# Reading the interface between a minibinder and a cyclic nucleotide-binding domain

The starting design is an 89-residue minibinder with three helices, lying against the strands and loops of a cyclic nucleotide-binding domain-containing protein from Actinomycetota.

Target sequence: MTKFVDEVANIPLFSACSKKDLQRLSRAADELSISAGTDLTVEGTIGREAFVLLSGRAAVLKAGVKVATLGPGDHFGELSLLDGGLRTATVTATTDLTVLVLSKPAFNGVLDEIPTLAHKLLVSVAHRLRESEQSLNH

Starting design: MTERVRAFFEELEREIEEGIGRPKVSVPVLEHSARAYIREMGRSSNPEEKRQVARAGREVLAKYKEKFEEADRRGKEVRRREAEREARR

Computed backbone of the complex, before any changes:
């Protein structure tokens, strides 16, 4: 419990979470080790998980083109869980990773029980949308 | 077994088969997802269906245990070959 809190305390998505919120998250999320070179999401497939990257680096690919790099503290995979659509990108481990993983039921439960986390996620998604629009305009 | 539970496991097995067929599958993620969906199905079921889900869930996880291991081994081989190809460039 304390180790989980220490591990996630500096992640922006969880910055408004109380100790009780983080204890709830710790029961809903699993920590997994992921081998370099494996895909965590695959563009065009059904999404079943959301992730928070704890260590390592991952690449975001759209139509085979790298469009972003993810590092510790970044979240991904949540769009499919939010809107029920297919994965919009492939996320592939470029190093060995550790990640927090939330299945769709766990993700929905956490958002229902921790409204401050849901709000932070909305802000983060909005920020990414703005960055994507700026990239397309350049 | 009720139609609700039968349909759930038919879809779950289809999804597992699709996942293990991808060369770069992350087996830890695939297995985690399967276990979580079985758990949620049981949580959201009446007592009769809970027993059906518990039994069918154990059977599915046992059925795919070796296939998960094989997919993991196959994925390691794919990554090894890619690393060798990159090293030759």
């Amino acid at each position: 419990m304390t180790k989980f809190v220490d591990e996630v305390a500096n992640i922006p998505l969880f910055s408004a979470c109380s100790k009780k919120d983080l204890q709830r998250l710790s029961r809903a999320a699993d920590e997994l080790s992921i081998s370099a070179g494996t895909d965590l999401t695959v563009e065009g497939t059904i999404g079943r998980e959301a992730f928070v990257l704890l260590s390592g680096r991952a690449a975001v690919l759209k139509a085979g083109v790298k469009v972003a790099t993810l590092g510790p503290g970044d979240h991904f995979g949540e769009l499919s869980l939010l809107d029920g659509g297919l994965r919009t990108a492939t996320v592939t481990a470029t190093t060995d990773l550790t990640v927090l993983v939330l299945s769709k039921p766990a993700f929905n439960g956490v958002l229902d029980e921790i409204p401050t986390l849901a709000h932070k996620l909305l802000v983060s998604v909005a920020h990414r949308l703005r960055e994507s629009e700026q990239s397309l305009n350049h | 077994m009720t139609e609700r539970v039968r349909a759930f496991f038919e879809e779950l097995e289809r999804e597992i088969e699709e996942g293990i067929g991808r060369p770069k599958v992350s087996v830890p993620v695939l297995e985690h997802s399967a276990r979580a969906y079985i758990r949620e199905m049981g949580r959201s079921s009446n007592p009769e269906e809970k027993r059906q889900v518990a039994r069918a869930g154990r059977e599915v996880l046992a059925k795919y245990k070796e296939k998960f291991e094989e997919a993991d081994r196959r994925g390691k081989e794919v990554r090894r070959r890619e690393a060798e190809r990159e090293a030759r460039r």

The binder's second helix supplies much of the interface. Its Val29 rests against the target's Glu49 and Phe51, while His32 and Ser33 hydrogen-bond to target Asp30 and Glu49, respectively. Further along, Tyr37 lies against target Arg48 and Pro105, and Glu40 also meets that proline.

From the first helix, Glu15 forms a salt bridge with target Arg48. Lys24, in the following loop, pairs its backbone with that of target Asp39, and Arg79 on the third helix reaches target Ala36, Gly37 and Thr38.

However plausible, these structures and all the outcomes below are computed predictions, not measurements. Every substitution is made in the binder and judged against the current lead, the best design so far.

## 1. Gly75→Ala

Q: What does Gly75→Ala do in the third helix?

A: It scores above the starting design and becomes the current lead. Neither residue keeps contact with the target, so alanine may help by steadying the helix. Elsewhere, binder Glu11 gains a salt bridge to target Arg48, and binder Arg22 reaches target Thr45.

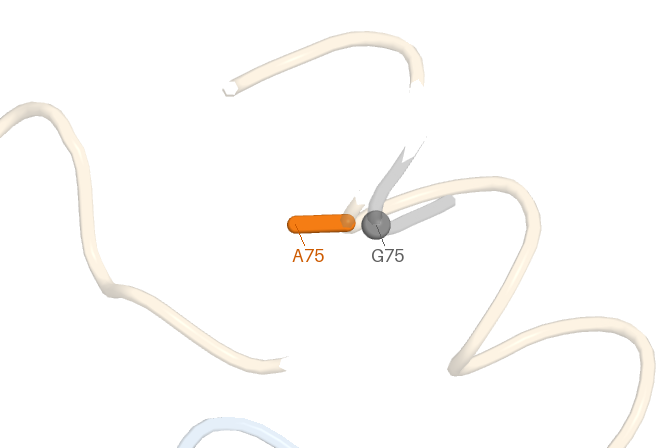
Gly75→Ala, with the old side chain gray and the new one orange; target residues, blue in close-ups, are too distant to appear here. In every panel, a dashed line is a polar contact in that particular model; the text counts only contacts that most of the models share.

## 2. Arg22→Asn and Tyr37→Leu

Q: How does Arg22→Asn in the loop combine with Tyr37→Leu in the second helix?

A: The pair scores far below the current lead. Asn22 gives up arginine's contacts with target Val42 and Thr45, and Leu37 loses tyrosine's with target Arg48 and Pro105. Binder Glu11, Glu15 and Ser33 also shed contacts. Either substitution could account for much of the drop.

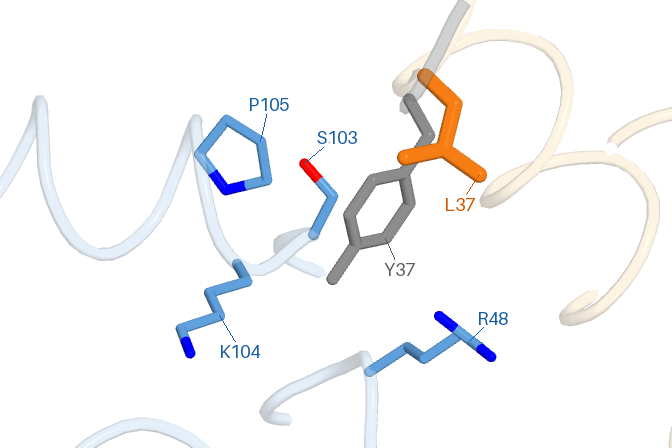
Tyr37→Leu beside target Arg48 and Pro105.

## 3. Lys24→Gly

Q: What happens to the loop with Lys24→Gly?

A: This variant scores far below the current lead. Lysine lies against target Asp39, making both a backbone hydrogen bond and a salt bridge, while glycine only grazes that residue and target Thr38. Glycine could form the same backbone bond, but its flexibility may leave the loop poorly positioned.

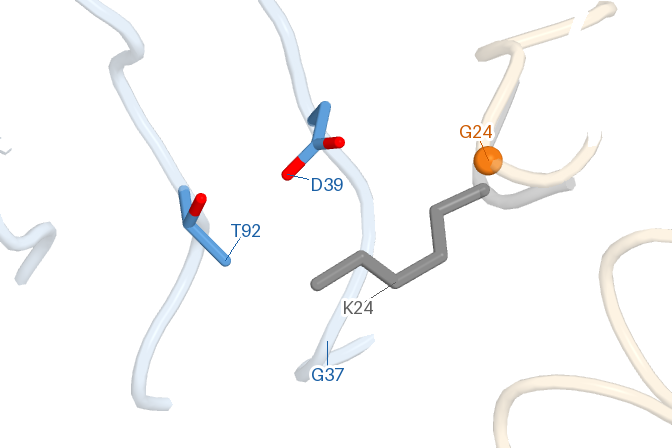
Lys24→Gly with target Gly37, Asp39 and Thr92.

## 4. Val25→His

Q: And Val25→His, one step along the loop?

A: It also scores far below the current lead. Valine brushes target Thr38, and histidine brushes both Thr38 and Asp39, which explains little. The effect may be indirect, since binder Glu11 loses its bridge to target Arg48 and binder Arg22 leaves target Thr45.

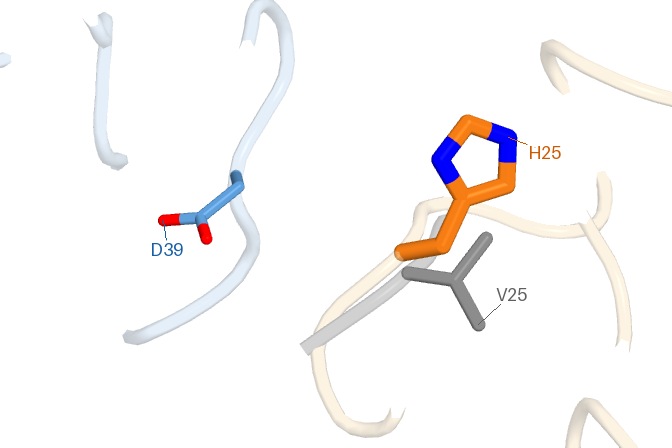
Val25→His near target Asp39.

## 5. Glu15→Asp and Ser33→Trp

Q: What comes of pairing Glu15→Asp with Ser33→Trp?

A: Together they score far below the current lead. Asp15 keeps the salt bridge to target Arg48. Trp33 presses against target Arg48 and Glu49 but lacks serine's hydrogen bond to the latter. Binder Glu11 and Lys24 lose their salt bridges, and binder Tyr37 leaves target Pro105. Crowding by the large ring is plausible, though its effect is not isolated.

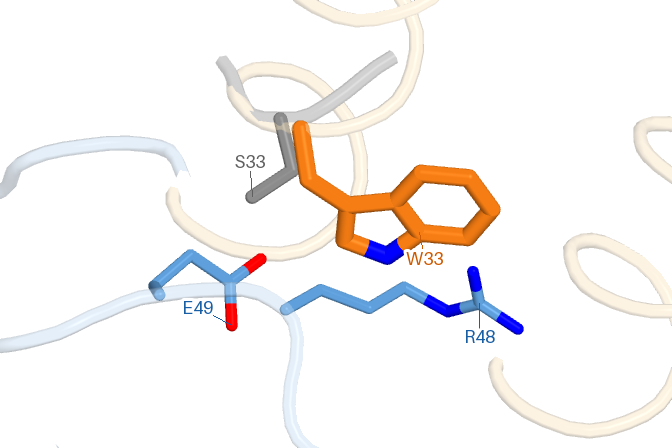
Ser33→Trp beside target Arg48 and Glu49.

## 6. Tyr37→Thr

Q: How does Tyr37→Thr fare in the second helix?

A: Threonine scores below the current lead. Tyrosine's contacts with target Arg48 and Pro105 disappear, as does binder Glu11's salt bridge. The new side chain is probably too short to span the gap.

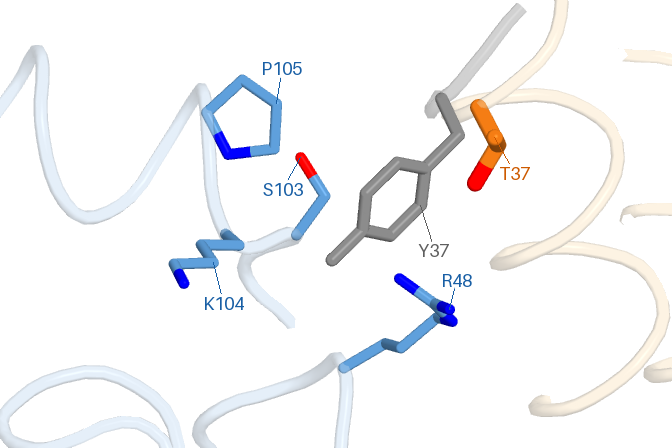
Tyr37→Thr with target Arg48, Ser103, Lys104 and Pro105.

## 7. Glu11→Tyr and His32→Arg

Q: Where do Glu11→Tyr and His32→Arg leave the design?

A: It scores far below the current lead. Tyr11 replaces the salt bridge to target Arg48 with a hydrogen bond and close contact. Arg32 trades a hydrogen bond to target Asp30 for a salt bridge and leaves target Val101, which binder Val29 now touches. These reasonable-looking exchanges do not explain the drop.

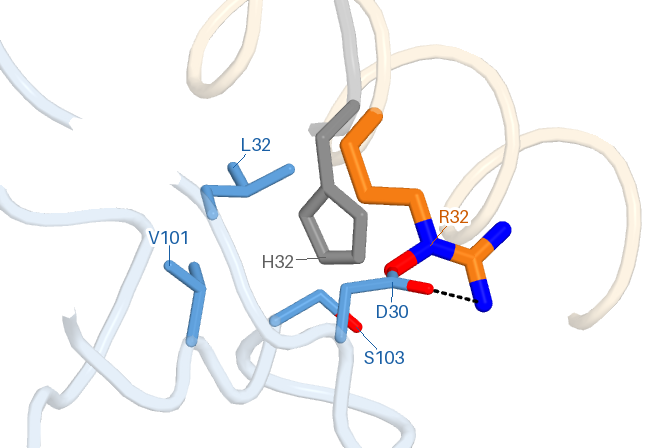
His32→Arg among target Asp30, Leu32 and Val101.

## 8. Val29→Met and Glu40→Ala

Q: What about Val29→Met with Glu40→Ala, both on the second helix?

A: The combination scores far below the current lead. Met29 keeps target Phe51 but exchanges target Glu49 for Leu40, and binder Arg22 loses target Thr45. Ala40 still meets target Pro105. Methionine may be too long for valine's space, although removing the glutamate could matter too.

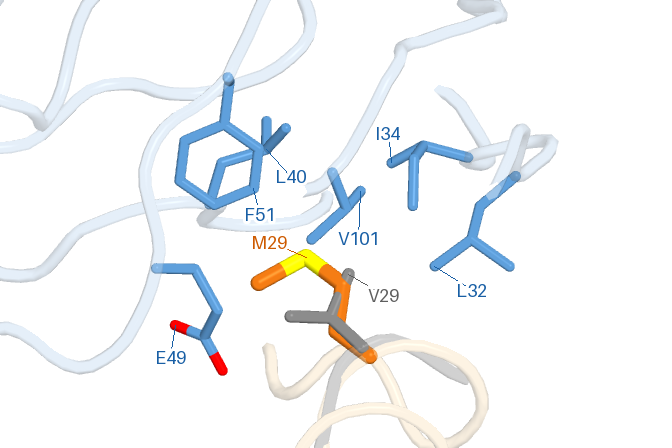
Val29→Met near target Leu40, Glu49 and Phe51.

## 9. Glu11→Asp

Q: Does Glu11→Asp in the first helix make a difference?

A: It scores about level with the current lead, which stays in place. The shorter acid loses the salt bridge to target Arg48, suggesting that this bridge adds little, perhaps because binder Glu15 already pairs with that arginine.

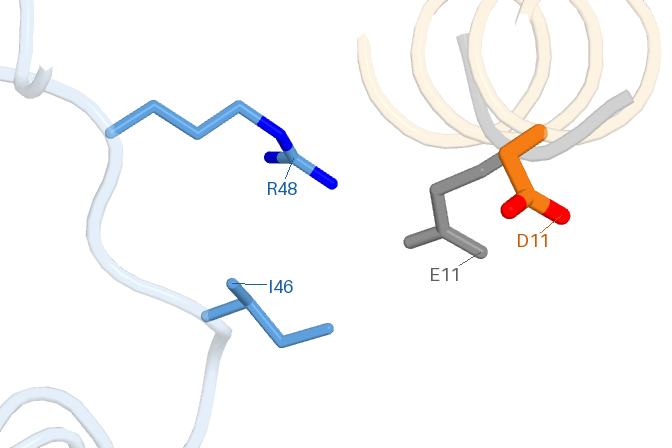
Glu11→Asp near target Ile46 and Arg48.

## 10. His32→Asn

Q: What follows from His32→Asn?

A: The variant scores roughly even with the current lead and is not kept. Asparagine preserves the hydrogen bond to target Asp30 and touches target Leu32 in place of Val101. A compact hydrogen-bonding group appears sufficient here.

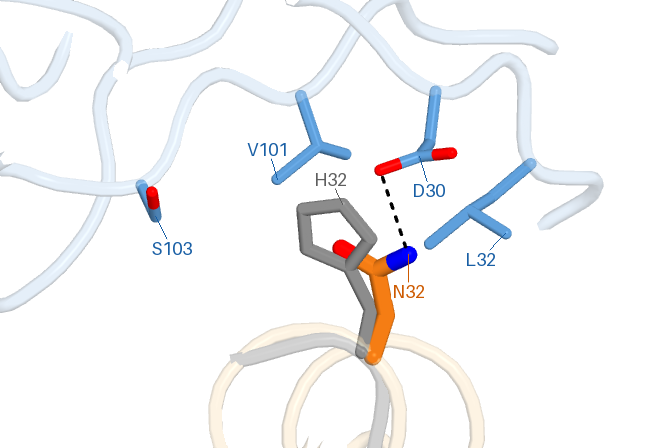
His32→Asn with target Asp30, Leu32 and Val101.

## 11. Glu11→Gln

Q: What if Glu11→Gln removes the charge but keeps the length?

A: Glutamine scores about the same as the current lead, so glutamate stays. The bridge to target Arg48 goes and no lasting contact replaces it, further evidence that it is dispensable.

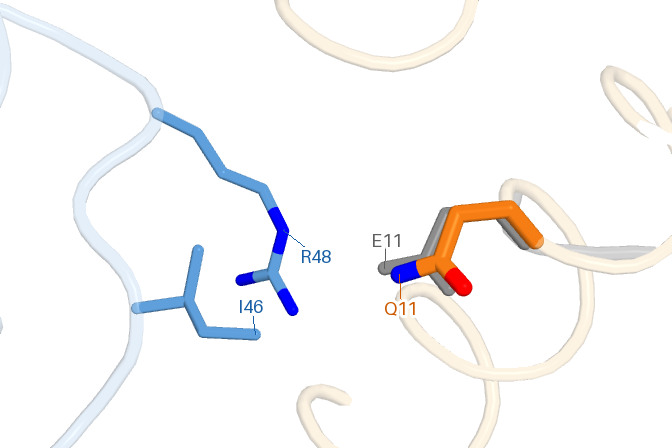
Glu11→Gln beside target Ile46 and Arg48.

## 12. Glu15→Leu and Arg79→Tyr

Q: How does the design respond to Glu15→Leu plus Arg79→Tyr?

A: It scores on a par with the current lead, and neither substitution is kept. Leu15 touches target Arg48 without a salt bridge. Tyr79 meets target Ala36 and Gly37, where arginine meets Ser35, Gly37 and Thr38. Binder Ser26 gains a backbone hydrogen bond to target Asp39, while binder Glu11, Arg22 and Lys24 lose contacts. Gains and losses may cancel.

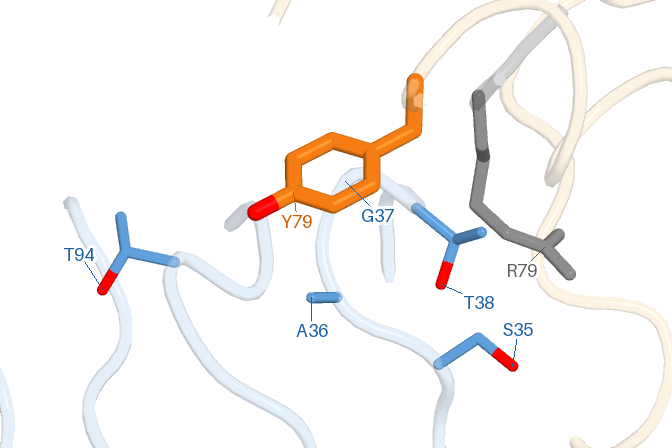
Arg79→Tyr along target Ser35, Ala36, Gly37 and Thr38.

## 13. Arg22→Pro

Q: What does Arg22→Pro do in the loop?

A: Proline scores far below the current lead. Arginine rests against target Val42 and Thr45, whereas the variant cannot be placed reliably on the target. Lost reach or a constrained backbone could be responsible.

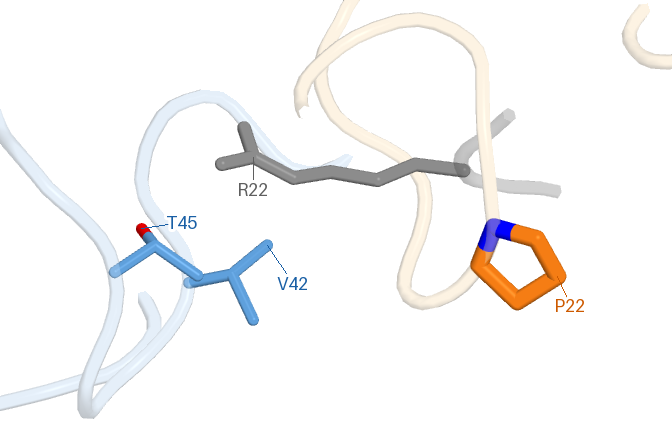
Arg22→Pro near target Val42 and Thr45.

## 14. Val29→Trp

Q: How does the second helix take Val29→Trp?

A: The result scores far below the current lead. Valine fits against target Glu49 and Phe51, but tryptophan yields no trustworthy arrangement of the complex. Alongside the methionine trial, this suggests a site with limited room.

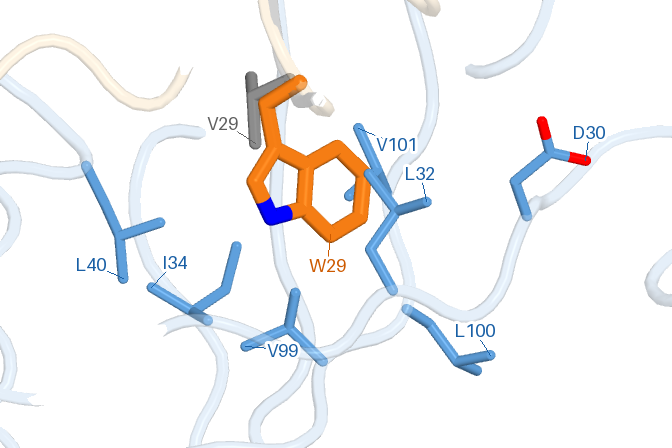
Val29→Trp laid onto the current lead's pose, near target Leu32, Ile34, Leu40 and Val101.

## 15. Lys24→Glu

Q: What happens when Lys24→Glu reverses a charge in the loop?

A: This scores far below the current lead. Lysine engages target Asp39 through both backbone and side chain, while glutamate leaves the binder's placement uncertain. Repulsion between the acids may disrupt the backbone pairing.

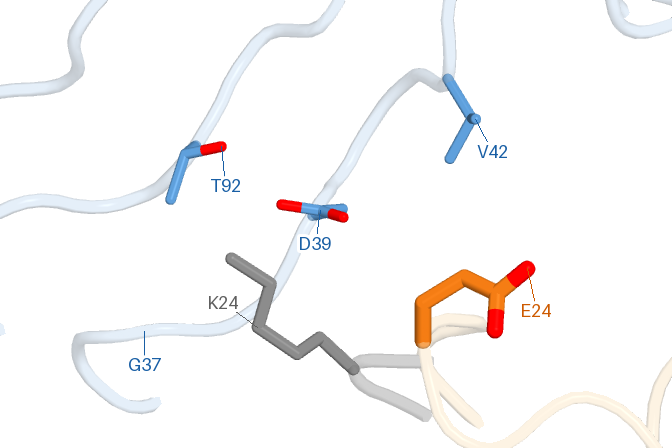
Lys24→Glu with target Asp39, Val42 and Thr92.

## 16. Arg22→Ser and Arg79→Leu

Q: What is the effect of Arg22→Ser together with Arg79→Leu?

A: The pair scores far below the current lead. Ser22 only skims target Asp39 and Val42, and Leu79 retains just target Gly37. Binder Ser26 gains a backbone bond to target Asp39, but binder Lys24 loses its salt bridge and close fit there. Given the other position 22 variants, serine is the likelier cause.

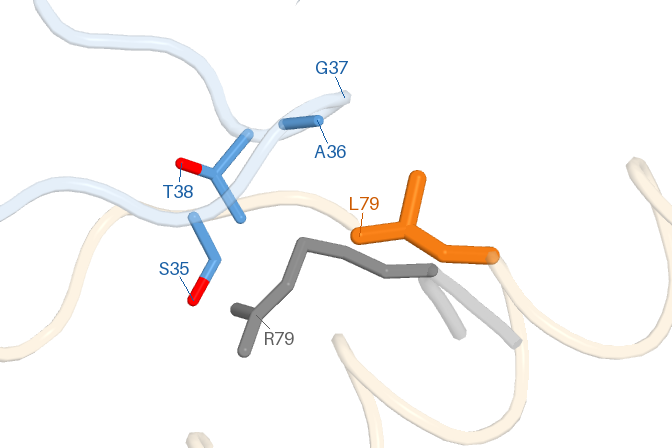
Arg79→Leu beside target Ser35 through Thr38.

## 17. Tyr37→Asp

Q: How does Tyr37→Asp do, placing an acid near target Arg48?

A: It scores below the current lead. Aspartate hardly reaches target Arg48 and Pro105, both of which tyrosine contacts. A complementary charge apparently cannot make up for a short side chain.

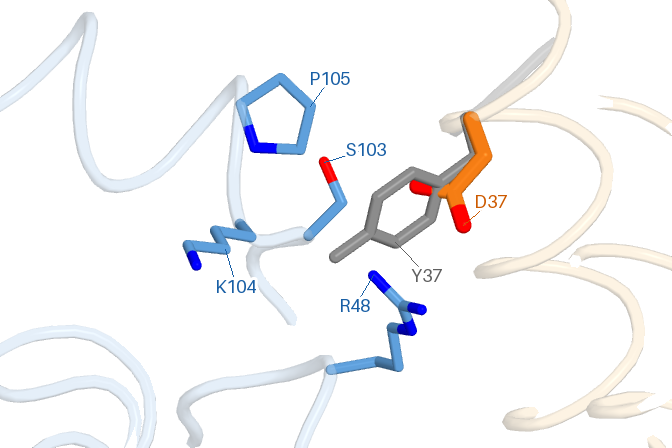
Tyr37→Asp near target Arg48 and Pro105.

## 18. Arg79→Ala

Q: What does Arg79→Ala bring to the third helix?

A: Alanine scores above the current lead and is carried forward. It keeps target Gly37 while giving up target Ser35 and Thr38. Binder Lys76 takes over the Ser35 contact, binder Val29 reaches target Leu40, and binder Ser26 pairs its backbone with target Asp39.

Meanwhile, binder Lys24 loses its salt bridge, and binder Glu15 and Arg22 lose some contact. A small residue may let the binder settle differently. The Ser26 bond alone is an incomplete explanation, since it also appears in the Tyr79 and Leu79 variants.

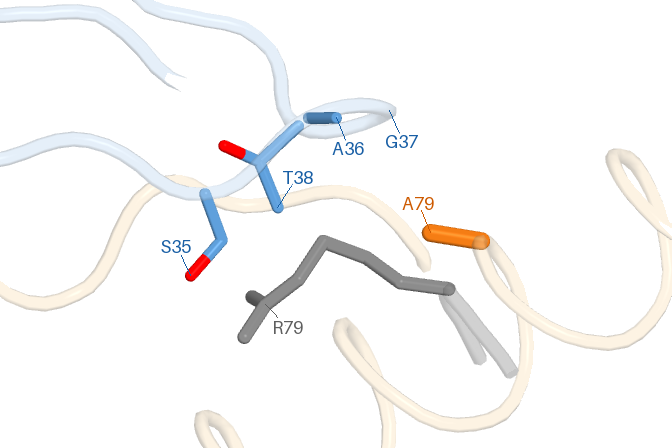
Arg79→Ala with target Ser35, Ala36, Gly37 and Thr38.

## 19. Glu15→Asp and Tyr37→Arg

Q: How do Glu15→Asp and Tyr37→Arg fare together?

A: This variant scores above the current lead and replaces it. Asp15 preserves the salt bridge to target Arg48. Arg37 lies against that same arginine, losing tyrosine's hydrogen bond to it and bringing like charges close. Arginines can stack, and nearby acids may offset the repulsion, but the contacts do not clearly explain the gain, and neither substitution can be credited alone.

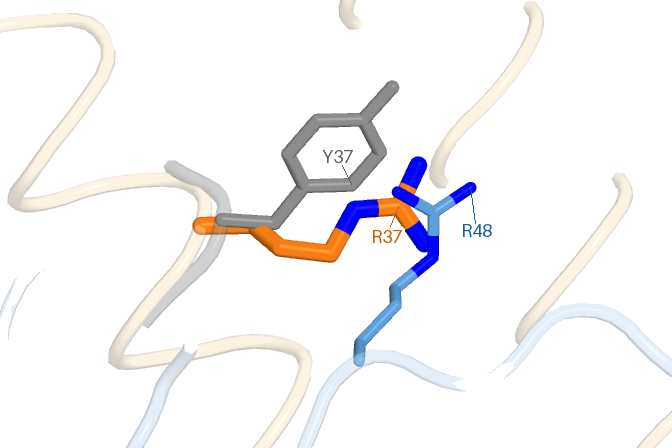
Tyr37→Arg beside target Arg48.

## What this target wants

The best design overall comes from trial 19 and scores far above the start. It carries Glu15→Asp, Tyr37→Arg, Gly75→Ala and Arg79→Ala, and its interface is predicted with confidence.

Final design: MTERVRAFFEELERDIEEGIGRPKVSVPVLEHSARARIREMGRSSNPEEKRQVARAGREVLAKYKEKFEEADRRAKEVARREAEREARR

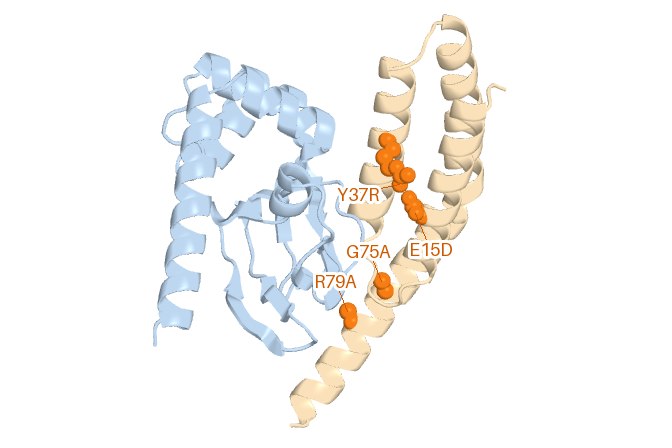
The final complex, with the target pale blue, the binder pale orange and side chains that differ from the start as orange spheres.

The predictions favor a binder loop whose backbone pairs with target Asp39 through Lys24 and Ser26, with Arg22 reaching target Val42. Every variant that alters binder position 22, 24 or 25 scores far lower, so glycine or an acid at 24, histidine at 25 and shorter residues at 22 are best avoided.

On the binder's second helix, they favor a compact hydrophobic residue at 29 against target Phe51, histidine or asparagine at 32 for target Asp30, and probably a small hydrogen-bond donor at 33 for target Glu49. Bulk at 29 or 33 looks unfavorable. Position 37 appears to need a long side chain that reaches target Arg48, as tyrosine and arginine do.

On the binder's outer helices, the predictions favor alanine at 75 and 79. Acids at 11 and 15 complement target Arg48, but the bridge from 11 is dispensable and the one from 15 may be too. Fit and backbone pairing seem to matter more to predicted binding than additional salt bridges.